# Designing a minibinder against acyl-coenzyme A thioesterase 13

The target is acyl-coenzyme A thioesterase 13, isoform X2, from Schizophora flies. Its binding site comprises an N-terminal strand, a neighboring helical surface and nearby loops.

Target sequence: MFKVTGGGDGRCIGEFRVAKSHLNAAGTLHGGFIATIVDHVTSYALMSTDSHPGTSVDLRVSYMSPAKESDDVIVDATTLKVGKSLAFIDCVLRKKSDGTIIAKGGQTKYVNFKK

Starting binder, 94 residues: MRVVRAREFRFREPNASVVIRVSRYDDDTVSIDIDFLAVEPVFGELFDLSGRFDRMSRRRAVRHIRAHSSFFFLDYGFDLSDLEREVVRFLLRR

Here is the predicted structure of the unmutated complex.
Amino acid sequence: MFKVTGGGDGRCIGEFRVAKSHLNAAGTLHGGFIATIVDHVTSYALMSTDSHPGTSVDLRVSYMSPAKESDDVIVDATTLKVGKSLAFIDCVLRKKSDGTIIAKGGQTKYVNFKK
Amino acid sequence: MRVVRAREFRFREPNASVVIRVSRYDDDTVSIDIDFLAVEPVFGELFDLSGRFDRMSRRRAVRHIRAHSSFFFLDYGFDLSDLEREVVRFLLRR
Repeated sequence: MFKVTGGGDGRCIGEFRVAKSHLNAAGTLHGGFIATIVDHVTSYALMSTDSHPGTSVDLRVSYMSPAKESDDVIVDATTLKVGKSLAFIDCVLRKKSDGTIIAKGGQTKYVNFKK
Repeated sequence: MRVVRAREFRFREPNASVVIRVSRYDDDTVSIDIDFLAVEPVFGELFDLSGRFDRMSRRRAVRHIRAHSSFFFLDYGFDLSDLEREVVRFLLRR
């Protein structure tokens, strides 16, 4: 289960524990699951501004270190800019135990919707 | 600041539970507490998304509610339009 633990004003911080259902065949945290986390958490961070949640233009993830079953992962997303048409949000996943960066990513979202 | 009206709004389905609590204050501002628990459709992961938005104008609050309704639909597939309408009506009445 992913749970929001803090945020607001363009930021969303949350965490989850790596379970068996999150693992790839090699027994590490699945890259596709990380991308899903980045997508949802960056969108939620954006909503904590006055912006429409928008639709994805670009979803980016760079995978830097593996995570294993029972690791606690902190997810920290921050809205960098909300323009008229485009919003930019960054996201970092870290191991809670020692701060190791698991992945960095973010989204560019189209936000020019009727108010 | 004193609460002059408060109301709770609920949406429930097998894979989603949304509770929105609105407090209206005597200075015409509002606070909104949203509890959102839903299963996302790609991996079946349970997301507990909670937010508190304090001391905003009623018009800004309407924008936040509509943004959340859009997000829940686009990312989780749950239609909150009835809930949204009820909350918006409460936010905008005198």

The binder's fourth strand initially pairs with the backbone of target F2 and V4, while its first helix lies across target H40, Y44, M47 and P53. Each mutant is compared with the incumbent, the best design so far. All structures and binding outcomes here are computed predictions, not measurements.

## 1. E40N and S50L

Together, E40N and S50L lower predicted affinity. In the binder's third strand, E40 rests against target T36, whereas the shorter asparagine finds no lasting partner. In the fourth strand, S50 makes a backbone hydrogen bond to target Y44; leucine loses it and only grazes target F2 and V4. Either change could be responsible, and neither is kept.

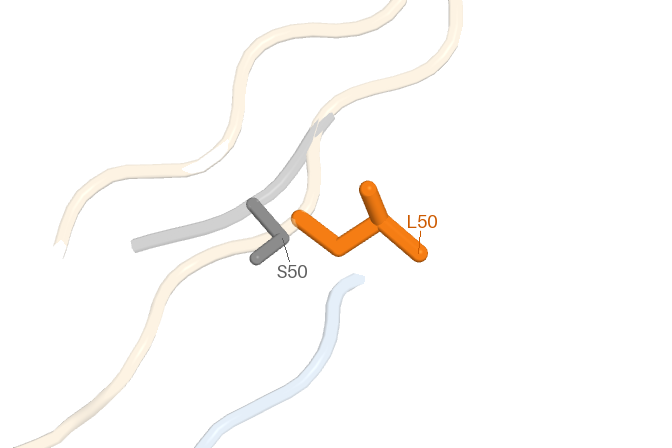
S50L, with the old binder laid onto the new pose, the old side chain gray and the new one orange; target residues, blue in other close-ups, are too distant to draw. Only one of the repeated predictions is pictured each time, with dashes for its possible hydrogen bonds; the text follows the consensus of the predictions, so the two can differ.

## 2. R63K

The R63K mutant is predicted to bind on par with the incumbent. The arginine, in the binder's helix, only brushes target D50, and lysine makes no steady contact. There seems to be little to lose, and R63 stays.

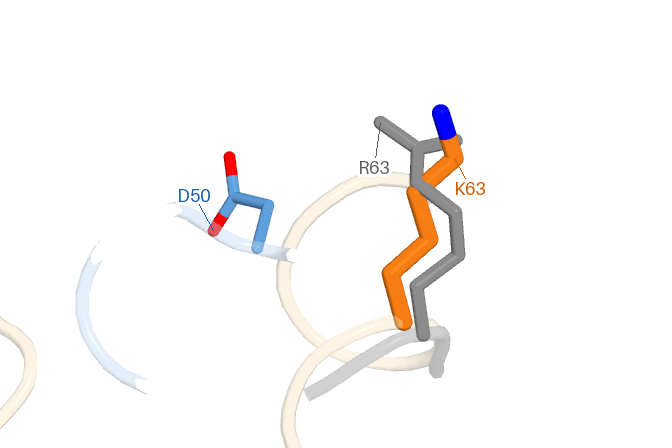
R63K beside target D50.

## 3. S70A

The complex bearing S70A is expected to be about as tight as the incumbent's. Serine on the binder's helix touches target P53, and alanine touches both H52 and P53. The hydroxyl appears dispensable, but removing it brings no clear advantage, so S70 remains.

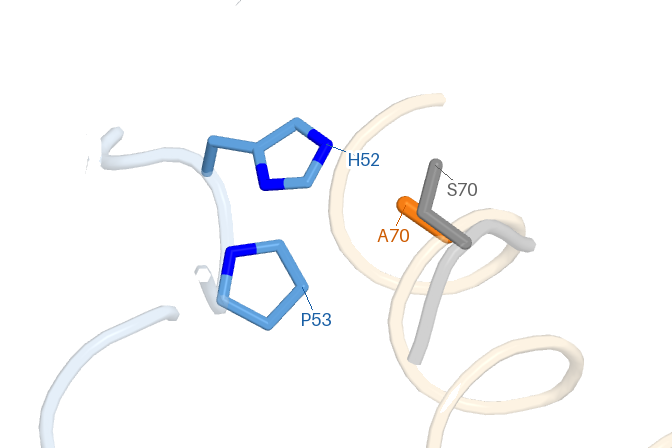
S70A with target H52 and P53.

## 4. E45S

With E45S, computed affinity is maintained. This fourth-strand glutamate hydrogen-bonds to the backbone of target M1 and F2, and also contacts target H22 and F33. Serine gives up the backbone bonds but still hydrogen-bonds to H22 and touches F33, which may be sufficient. The incumbent stands.

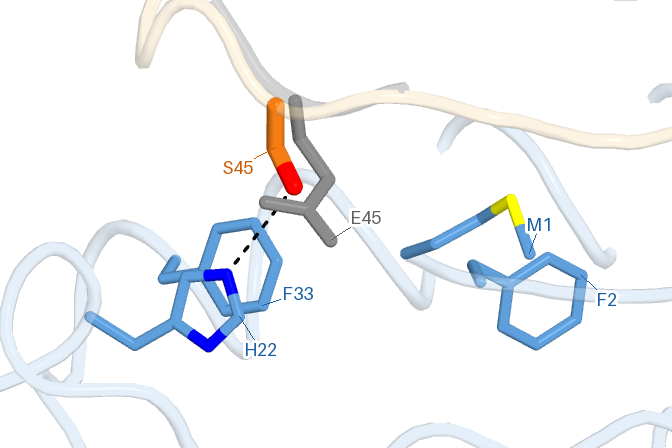
E45S among target M1, F2, H22 and F33.

## 5. F43Y

F43Y counts as neutral for predicted binding. From a binder loop, either ring lies against target G32, F33 and T36. Tyrosine adds hydrogen bonds to the backbone of G32 and F33, while binder E45 loses its bond to target F2. New hydrogen bonds often just replace bonds to water, which may apply here. F43 is retained.

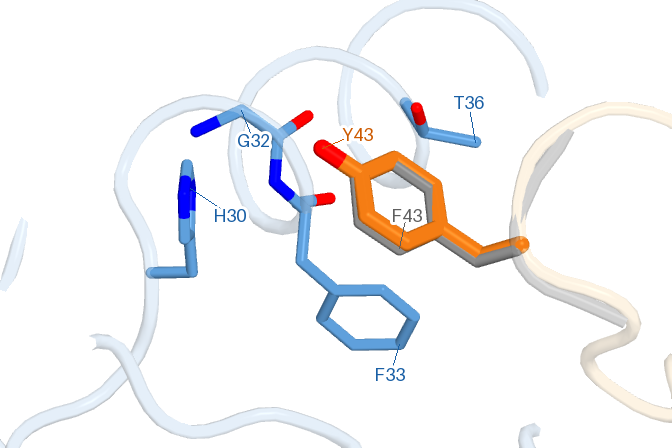
F43Y with target H30, G32, F33 and T36.

## 6. D75E

D75E probably makes no difference to modelled binding. On the binder's helix, D75 touches target H40 and sits near another negative charge, target D39. Glutamate loses the H40 contact and leaves the like charges together, so any repulsion presumably persists. The change is dropped.

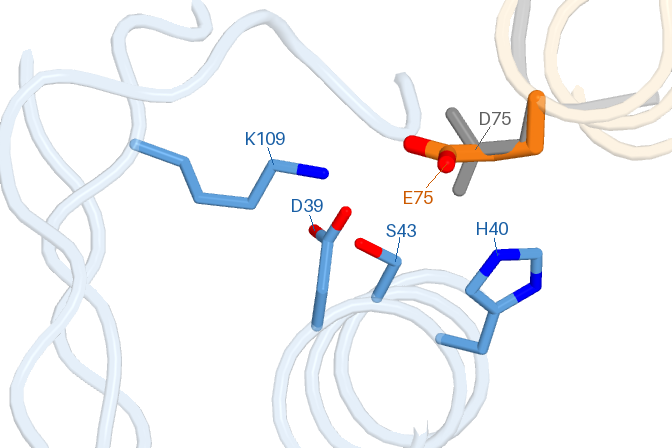
D75E with target D39, H40, S43 and K109.

## 7. F53R

F53R raises predicted affinity. The phenylalanine, in the binder's fourth strand, scarcely reaches target S48, whereas arginine forms a salt bridge with target D50. Binder E40 and A67 also gain contacts with target H40 and D50, respectively. A long, positive side chain seems to suit this acidic loop better than an underused ring. This mutant becomes the incumbent.

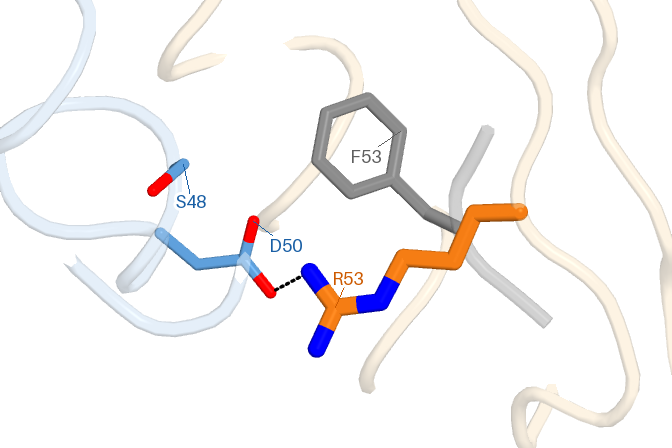
F53R near target S48 and D50.

## 8. F11K and D75K

The mutant carrying F11K and D75K is predicted to bind more tightly than the incumbent. Position 11, in the binder's first strand, has no lasting target contact before or after. At binder position 75, lysine turns the like-charge pairing with target D39 into a salt bridge and touches target H40, although it approaches the target's positive K109.

Charge reversal is the likelier explanation, consistent with the neutral D75E, but no mutant separates the two changes. Both are carried forward.

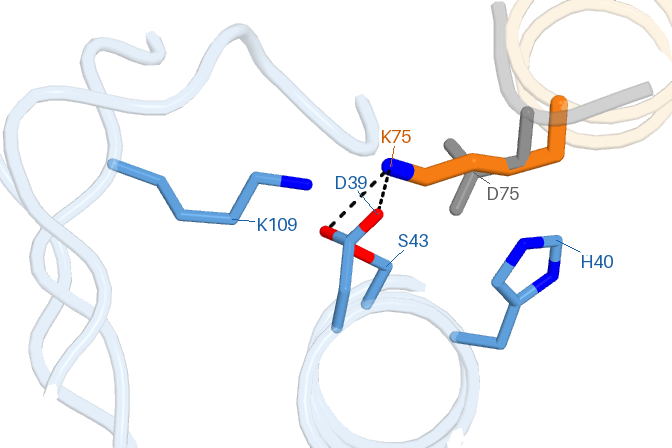
D75K with target D39, H40, S43 and K109.

## 9. L46E

The complex with L46E is expected to be no tighter or looser than the incumbent's. Both residues lie against target M1 and pair with target F2 through the backbone of the binder's fourth strand. These contacts apparently do not require a hydrophobic side chain. L46 stays.

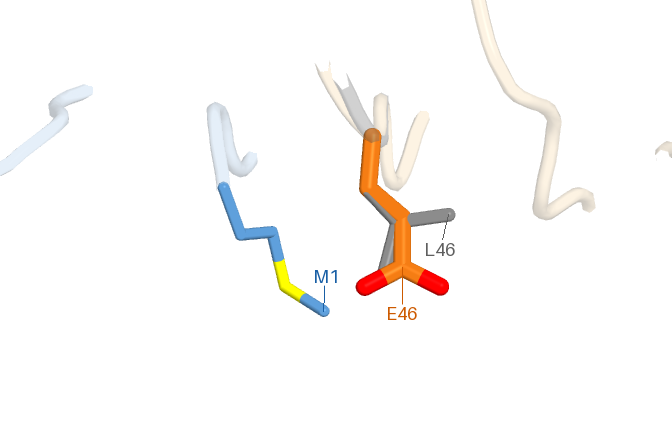
L46E beside target M1.

## 10. D48G

With D48G, computed affinity worsens. Glycine preserves the fourth strand's backbone hydrogen bonds to target F2 and V4, but has no side chain to lay against target K3. Binder L49 also loses the backbone bond it makes to target Y44 in the incumbent. Lost contact and glycine's flexibility may both contribute, and the change is rejected.

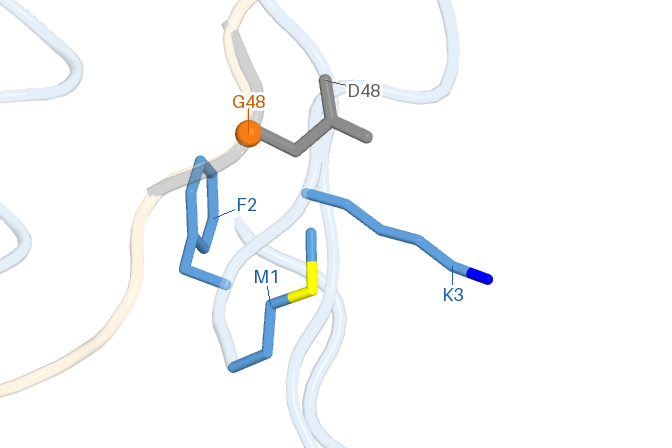
D48G opposite target M1, F2 and K3.

## 11. L49W

L49W is a draw in predicted binding. This fourth-strand leucine nestles among target F2, V4 and Y44, and tryptophan additionally reaches target H40 and V41. Meanwhile, binder R53 loses a salt bridge with target D9, and binder H64 and A67 lose contacts with target D50. The gains and losses may cancel, and L49 is retained.

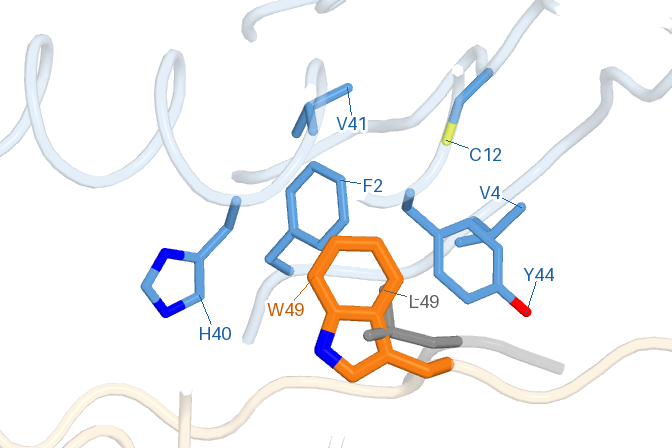
L49W among target F2, V4, C12, H40, V41 and Y44.

## 12. F47Q

F47Q is predicted to impair binding severely. The phenylalanine projects from the binder's fourth strand against target F2, I37 and H40. Glutamine offers only a hydrogen bond to H40, and binder R53, H64 and A67 lose contacts too. A polar amide seems a poor substitute for a ring on this largely hydrophobic patch, so F47 stays.

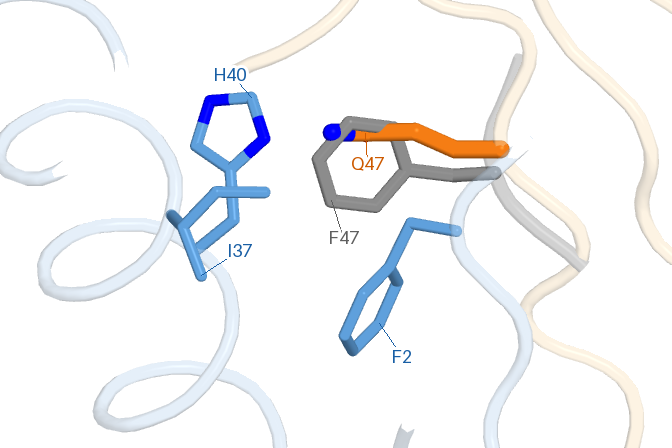
F47Q with target F2, I37 and H40.

## 13. D48E

D48E moves predicted affinity up. Glutamate keeps the backbone pairing with target F2 and V4 and the contact with target K3, and adds a salt bridge to that lysine. Its extra methylene plausibly supplies the necessary reach.

Other contacts shift as well. The backbone bond to target Y44 passes from binder L49 to S50, binder R53 trades target D9 for the backbone of target T49, and binder R63 meets target K115. This mutant becomes the incumbent.

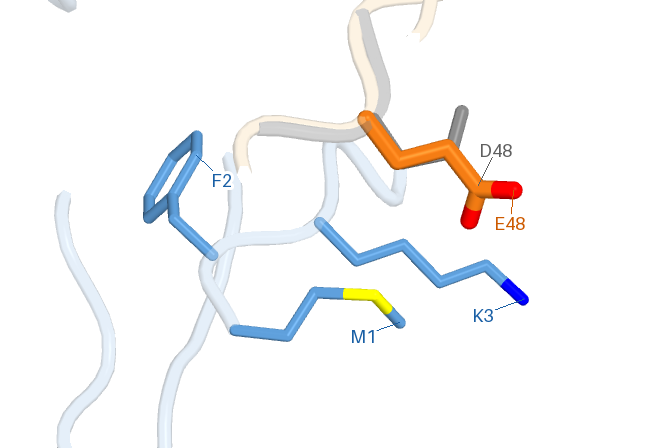
D48E opposite target M1, F2 and K3.

## 14. E45D and L46D

The mutant with E45D and L46D is predicted to bind far more loosely than the incumbent. Binder residue 45 still contacts target M1, H22 and F33, and residue 46 still contacts target M1 and F2, so the contacts do not explain the result. Aspartate is a poor strand former, and two in succession may destabilize the fourth strand. Neither change can be singled out, and both are discarded.

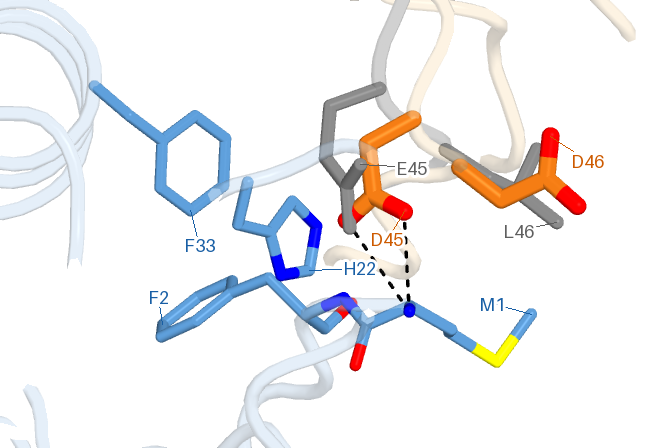
E45D and L46D with target M1, F2, H22 and F33.

## 15. S50F

The complex bearing S50F is expected to be much looser than the incumbent's. The backbone hydrogen bond to target Y44 disappears, and the ring only skims target V4 and Y44. The mutant containing S50L loses the same bond, suggesting that bulk here disturbs the seating of the strand. S50 remains.

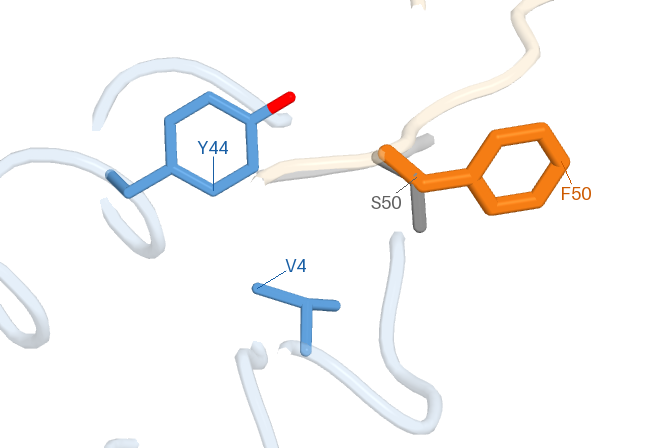
S50F near target V4 and Y44.

## 16. L46F

L46F is a heavy loss for predicted binding. Phenylalanine keeps leucine's contacts with target M1 and F2, so these offer no explanation. Farther away, binder S50, R53 and R63 lose contacts with target Y44, T49 and K115, respectively, while R53 gains a bond to the backbone of target S48. Since flexible glutamate is tolerated here, the rigid ring may shift the strand. The change is not kept.

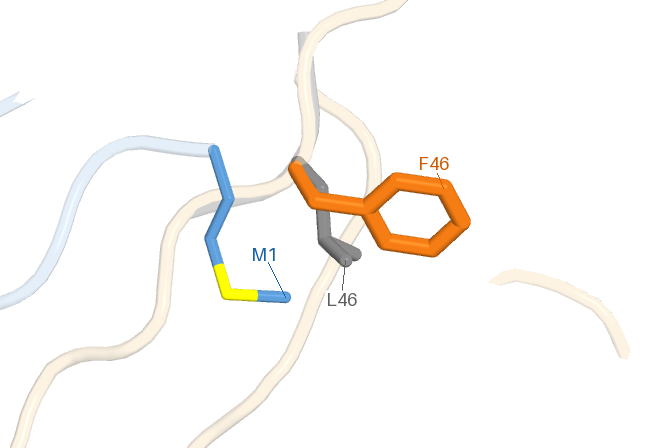
L46F beside target M1.

## The final design

The best design is mutant 13, which carries F11K, D48E, F53R and D75K. It is predicted to bind far better than the starting binder, and its interface is modelled with confidence.

Final sequence: MRVVRAREFRKREPNASVVIRVSRYDDDTVSIDIDFLAVEPVFGELFELSGRRDRMSRRRAVRHIRAHSSFFFLKYGFDLSDLEREVVRFLLRR

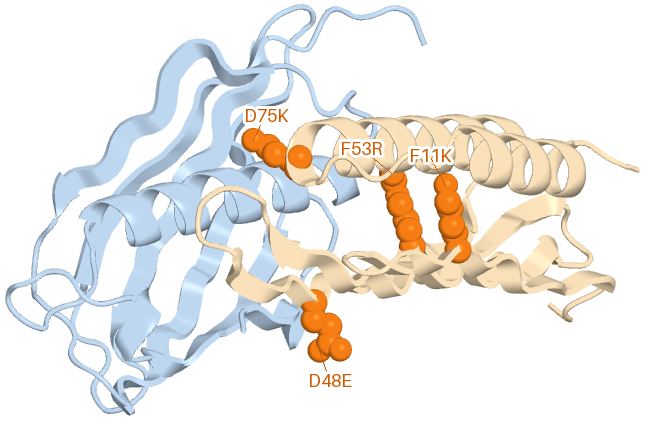
The final complex, with the target pale blue, the binder pale orange and the side chains that differ from the start as orange spheres.

## What this target wants from a binder

The predictions favor a binder strand paired with target F2 and V4, supported by hydrophobic side chains. Binder F47 appears central, covering target F2, I37 and H40, while position 49 accepts leucine or tryptophan and loop position 43 accepts phenylalanine or tyrosine. Binder F71 and Y76 add contacts from the helix, although no mutant tests them.

Around this core, the predictions favor complementary charges: glutamate at binder position 48 for target K3, arginine at 53 for target D50, and probably lysine at 75 for target D39, a change tested only alongside F11K. They also favor keeping a small serine at binder position 50, and leucine or glutamate at 46.

The changes they disfavor center on the pairing strand: glutamine at 47, glycine at 48, bulk at 50, phenylalanine at 46, and adjacent aspartates at 45 and 46.